Reshaping a minibinder against a Ceetrepovirus ssDNA binding protein

A tyrosine on a strand of the Ceetrepovirus ssDNA binding protein meets two helices of a 67-residue minibinder, at a site that also holds a hydrophobic patch and several basic side chains. All structures and outcomes here are model predictions, not experimental results.

Target sequence: MGFSIPITRVKSSDVEKARADSGQGQRYDGPTPPPGLYNTKIKKVWYQETRKGDPALNVLFEIHEEGANEVYNGAGAFRMFMIPTDPSYEHFSIQVSSIESLLLALSDGTYTYDDFLADANAGRIITGKKKSESDKKTPIEQMGRLKITGEQTAQIKTKVQTYNGDERIEVHYVLSKPLKKKKVADIDMDFDDDDTDLDDWMSEND

Starting binder: SPITFDELQDKLDDFLDEFFGKMTEDSNSKFQFIAGAFFSNGDDLTDEELEKIDDMLDDLYEEMESQ

That tyrosine is the target's Tyr163, and the patch includes its Trp46, Phe78 and Met80. Mutations are always in the binder. Each variant is compared with the parent sequence, the best design up to that point.

1. A37Q alters a helix 2 alanine resting against the target's Arg168, and D43E a loop aspartate salt-bridged to its Lys131 and Lys137. The variant is predicted to be affinity-reducing. Gln37 adds a hydrogen bond to Arg168, but Glu43 holds neither lysine, a loss that may outweigh the gain.

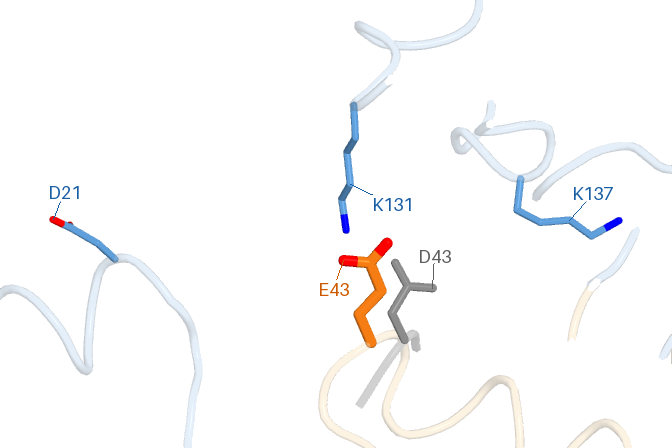
D43E near the target's Lys131 and Lys137, with the old side chain gray, the new one orange and target residues blue, as in all close-ups. Dashes in these pictures mark polar contacts in a single prediction; some don't hold up in repeat predictions, and the text doesn't count them.

2. D43E now accompanies K52P, which removes a helix 3 lysine paired with the target's Asp166. What follows for predicted binding is severe impairment. No reliable placement emerges for the binder. Proline lacks the amide hydrogen a helix needs and may distort helix 3.

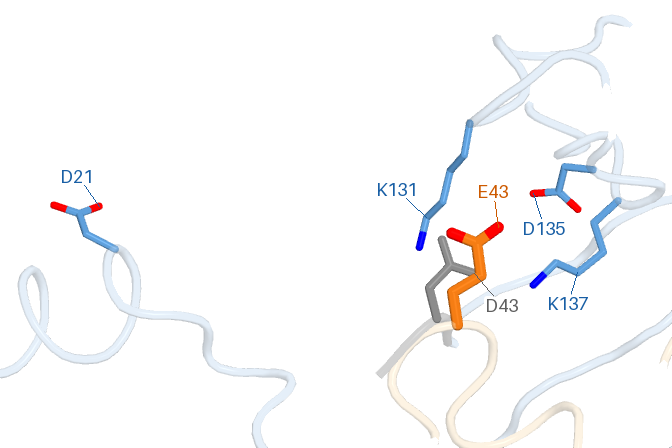
D43E near the target's Lys131, Asp135 and Lys137.

3. L16Y replaces a helix 1 leucine lying against the target's Thr50 and Met80, and N41W a helix 2 asparagine against its Arg27. The computed consequence for complex formation is a large loss. Tyr16 additionally reaches the target's Met82, and Trp41 its Gln26 and Tyr28. These wider contacts do not explain the result.

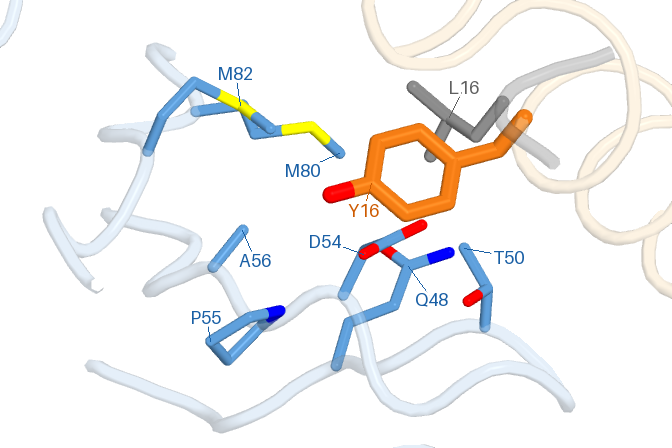
L16Y among the target's Thr50, Met80 and Met82.

4. E25L changes a helix 2 glutamate that grazes the target's Lys159, while K52R changes the lysine paired with its Asp166. Predicted binding is much weaker than that of the parent sequence. The model cannot position the binder with confidence, so the cause stays open, even though arginine preserves the charge.

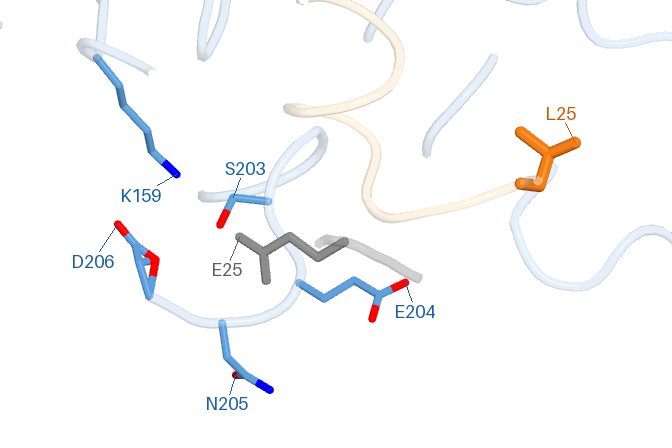
E25L laid onto the parent's pose, near the target's Lys159.

5. F33Q removes a helix 2 ring spanning the target's Gln161, Thr162, Tyr163 and Asp166 through Arg168, and A35L enlarges an alanine against its Phe78. The binder is expected to hold less tightly. Leu35 also reaches the target's Met80, but Gln33 keeps only Gln161 and Arg168. A flexible amide probably covers this surface less well than a flat ring.

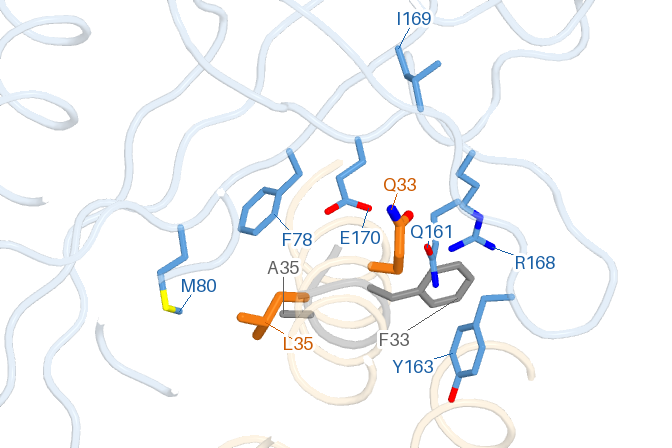
F33Q and A35L beside the target's Phe78, Met80, Gln161 and Arg168.

6. D13E lengthens a helix 1 aspartate that hydrogen-bonds to the target's Gln48 and pairs with its Lys136. E25K reverses the charge near its Lys159. The variant is modelled to engage far less strongly than the parent. Its placement is too uncertain to read contacts, so charge repulsion is only a guess.

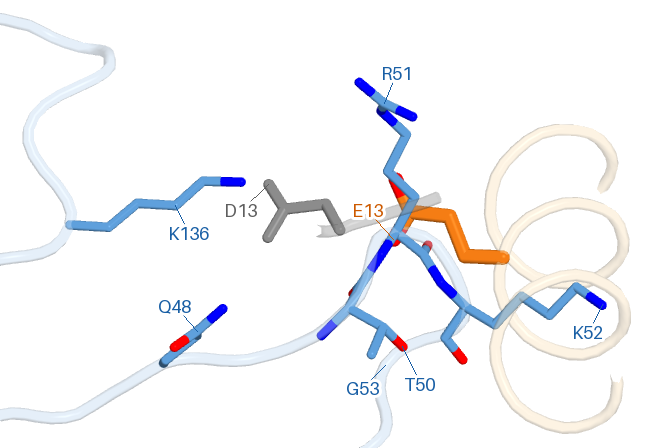
D13E laid onto the parent's pose, near the target's Gln48 and Lys136.

7. F33H changes the ring between the target's Tyr163 and Arg168, and F39Y the helix 2 ring against its Trp46, Phe78 and Lys137. The variant is predicted to be strongly affinity-enhancing and becomes the parent sequence. Both rings keep their packing, and His33 adds hydrogen bonds to the side chain and backbone of the target's Asp166. Elsewhere, the binder's Asp59 gains a hydrogen bond to the target's Asn164, while Ser40 loses its bond to the target's Arg168. A polar ring plausibly suits position 33, though Tyr39 may share the credit.

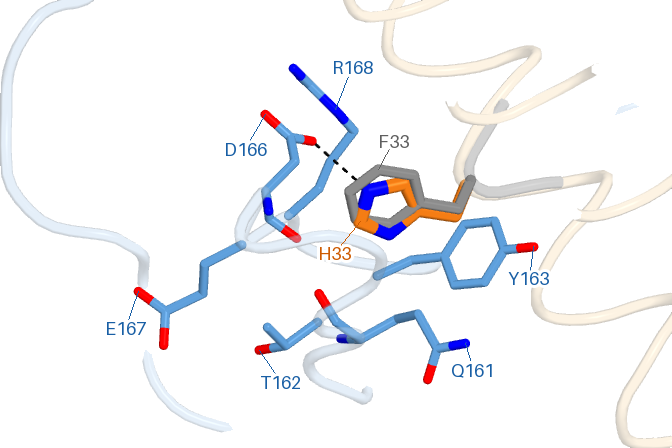
F33H beside the target's Tyr163, Asp166 and Arg168.

8. In helix 2, K30S shortens a lysine lying along the target's Tyr163, and G36L replaces a glycine that skims its Phe78 and Arg168. The expected effect on binding is severe impairment. No trustworthy complex forms in the model. Leucine may not fit where the helix runs so close, or the lysine's packing may be missed.

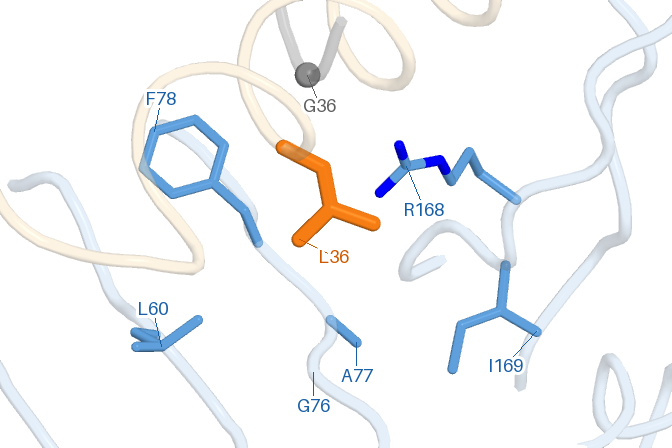
G36L near the target's Phe78 and Arg168.

9. F20Y adds a hydroxyl to a loop ring against the target's Asp54 and Met82, and N41Y replaces the asparagine on its Arg27. Computed complex formation shows little difference, and the parent stays. Tyr20 gains a hydrogen bond to the target's Gln95, while Tyr41 still rests on Arg27. The new bond may merely replace one made with water.

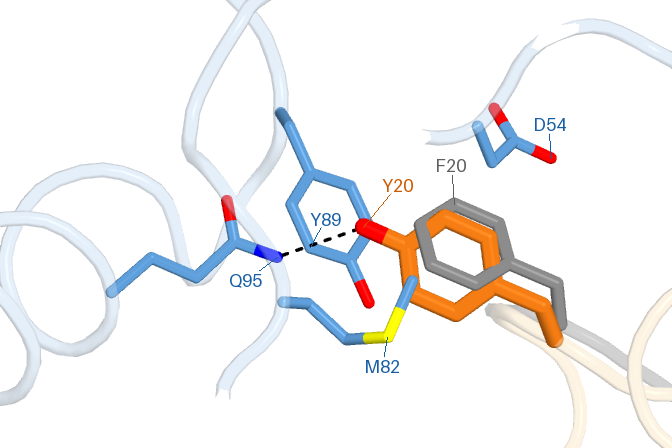
F20Y near the target's Asp54, Met82 and Gln95.

10. D14M replaces a helix 1 aspartate that pairs with the target's Arg51 in the starting model, and Y39N removes the ring against its Trp46, Phe78 and Lys137. Predicted binding is weaker than the parent's. Met14 only leans on Arg51. Asn39 still touches Trp46 and Phe78 and hydrogen-bonds to Lys137, but a small amide likely buries less hydrophobic surface.

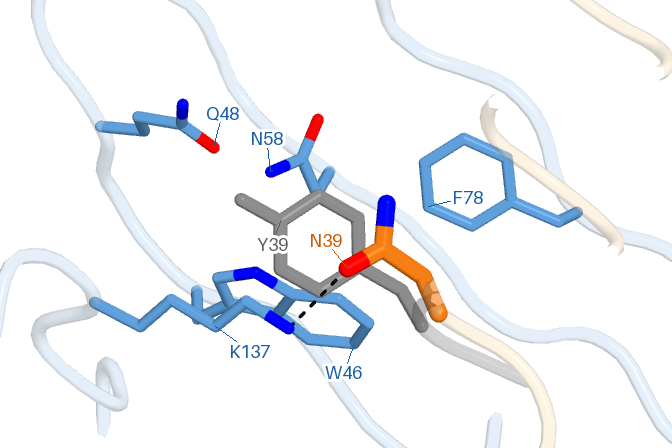
Y39N beside the target's Trp46, Phe78 and Lys137.

11. I34M changes a helix 2 isoleucine against the target's Tyr163, and L60H the binder's helix 3 leucine, whose backbone hydrogen-bonds to that tyrosine. The binder is expected to hold far less tightly. Both contacts persist, yet the binder's Leu16 and Gln32 stop packing against the target's Met80, and Phe20 leaves its Asp54. Despite new polar contacts from helix 1, altered packing within the binder may unsettle the interface.

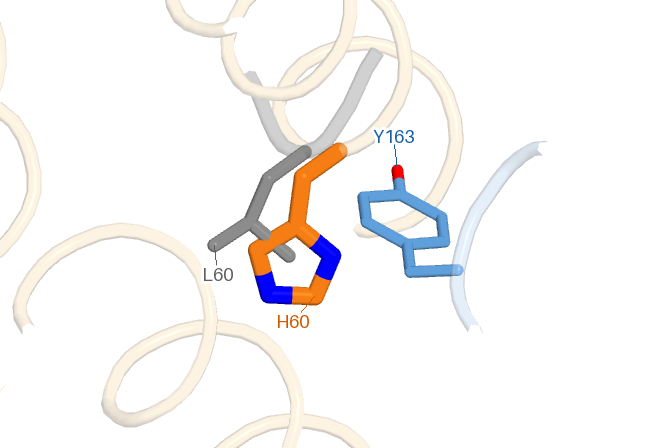
The binder's L60H beside the target's Tyr163.

12. S40I replaces a helix 2 serine that only brushes the target's Leu60, Phe78 and Arg168. D43E changes an aspartate that has no lasting target contact in this parent. The variant is modelled to engage more strongly and becomes the parent sequence. Ile40 nestles against the target's Leu60, Gly76, Ala77 and Phe78, while Glu43 stays free. Filling this hydrophobic patch is the likely reason, although the mutations are not tested apart.

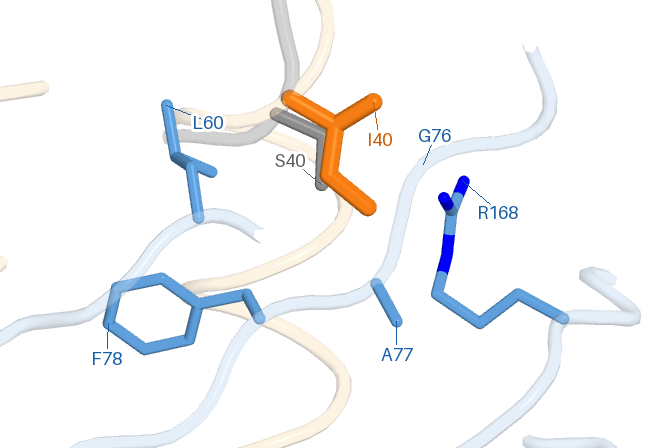
S40I among the target's Leu60, Gly76, Ala77 and Phe78.

13. D13W replaces the aspartate bonded to the target's Gln48 and now paired with its Lys137. F19Y alters a helix 1 ring with no persistent target contact. The variant is predicted to be roughly affinity-neutral, so the parent stays. The binder shifts, and Trp13 keeps the Gln48 bond while spreading over the target's Glu49, Thr50, Ala56 and Met80. Tyr19 remains unengaged. Added packing may offset the lost salt bridge.

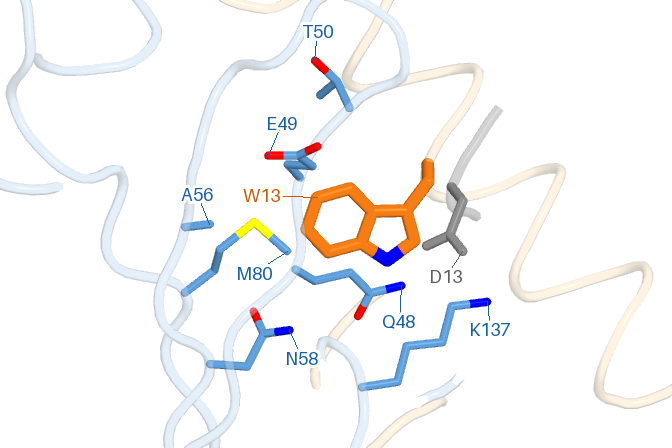
D13W near the target's Gln48, Thr50, Met80 and Lys137.

14. L45F enlarges a loop leucine that grazes the target's Arg27, and E49Y removes a helix 3 glutamate salt-bridged to it. Predicted binding suffers severe impairment. The model settles on no dependable arrangement. Losing the arginine's acidic partner is one possible cause, and crowding by the rings another.

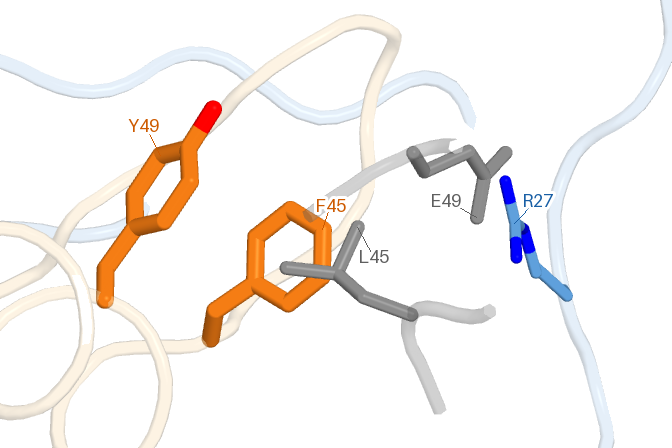
E49Y and L45F laid onto the parent's pose, near the target's Arg27.

15. F5R changes a helix 1 residue that makes no stable target contact in this parent, and H33R the histidine bonded to the target's Asp166. The computed consequence for the complex is a loss. Arg5 finds no partner. Arg33 salt-bridges to Asp166 but puts positive charge near the target's Arg168, and it loses the target's Tyr163, as do the binder's Lys30 and Ile34. Repulsion and lost ring packing probably outweigh the salt bridge.

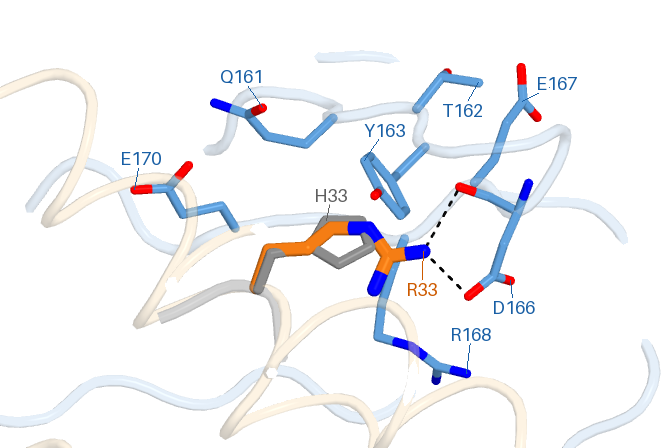
H33R near the target's Tyr163, Asp166 and Arg168.

16. I40A trims the isoleucine against the target's Leu60, Gly76, Ala77 and Phe78, and E43D shortens the unengaged loop glutamate. Predicted binding is weaker than the parent's. Ala40 reaches only Gly76, and Asp43 stays free, which supports the inference that hydrophobic bulk at position 40 matters.

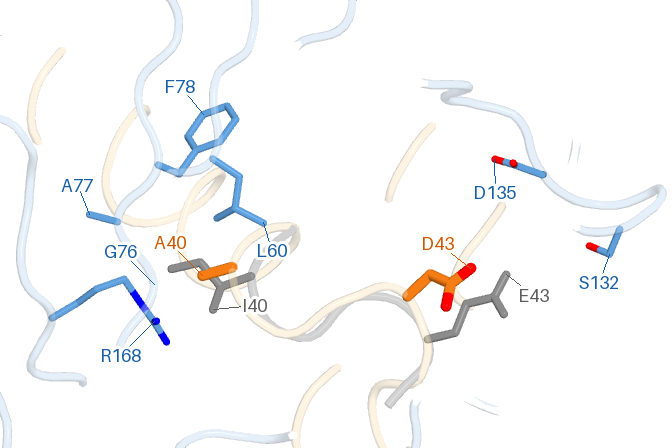
I40A and E43D, with the target's Leu60, Gly76, Ala77 and Phe78.

The best design is variant 12, carrying F33H, F39Y, S40I and D43E. It is predicted to bind far better than the starting binder, with a confidently modelled interface.

Final binder: SPITFDELQDKLDDFLDEFFGKMTEDSNSKFQHIAGAFYINGEDLTDEELEKIDDMLDDLYEEMESQ

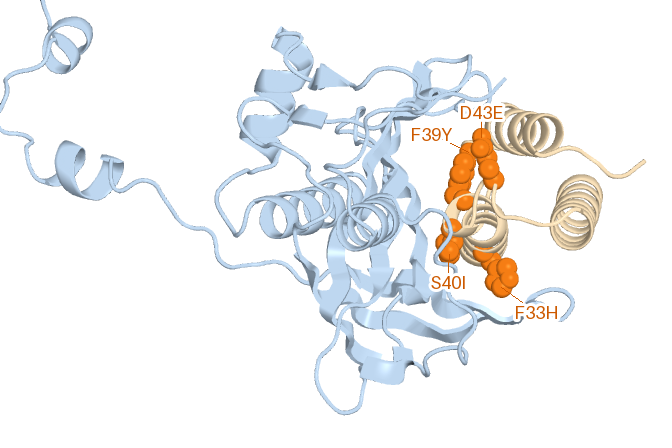
The final complex, with the target pale blue, the binder pale orange and side chains that differ from the start as orange spheres.

The predictions favor an interface centred on helix 2. Position 33 suits a ring that can lie between the target's Tyr163 and Arg168 and hydrogen-bond to its Asp166, as histidine does. Position 39 suits an aromatic against the target's Trp46 and Phe78, and position 40 a branched hydrophobic side chain against its Leu60 and Phe78. Around these, the favored design keeps Lys30 and Ile34 on the target's Tyr163, Leu16, Phe31 and Gln32 on its Met80, and acidic Asp17 and Glu49 facing its Arg51 and Arg27.

The predictions disfavor variants with glutamine or arginine at 33, a small residue at 39 or 40, bulk at Gly36, proline in helix 3 or no acid at 49. Since every variant pairs mutations, these assignments remain inferences. Extra contacts alone do not ensure a predicted gain, as the larger aromatics at binder positions 13, 16, 20 and 41 show.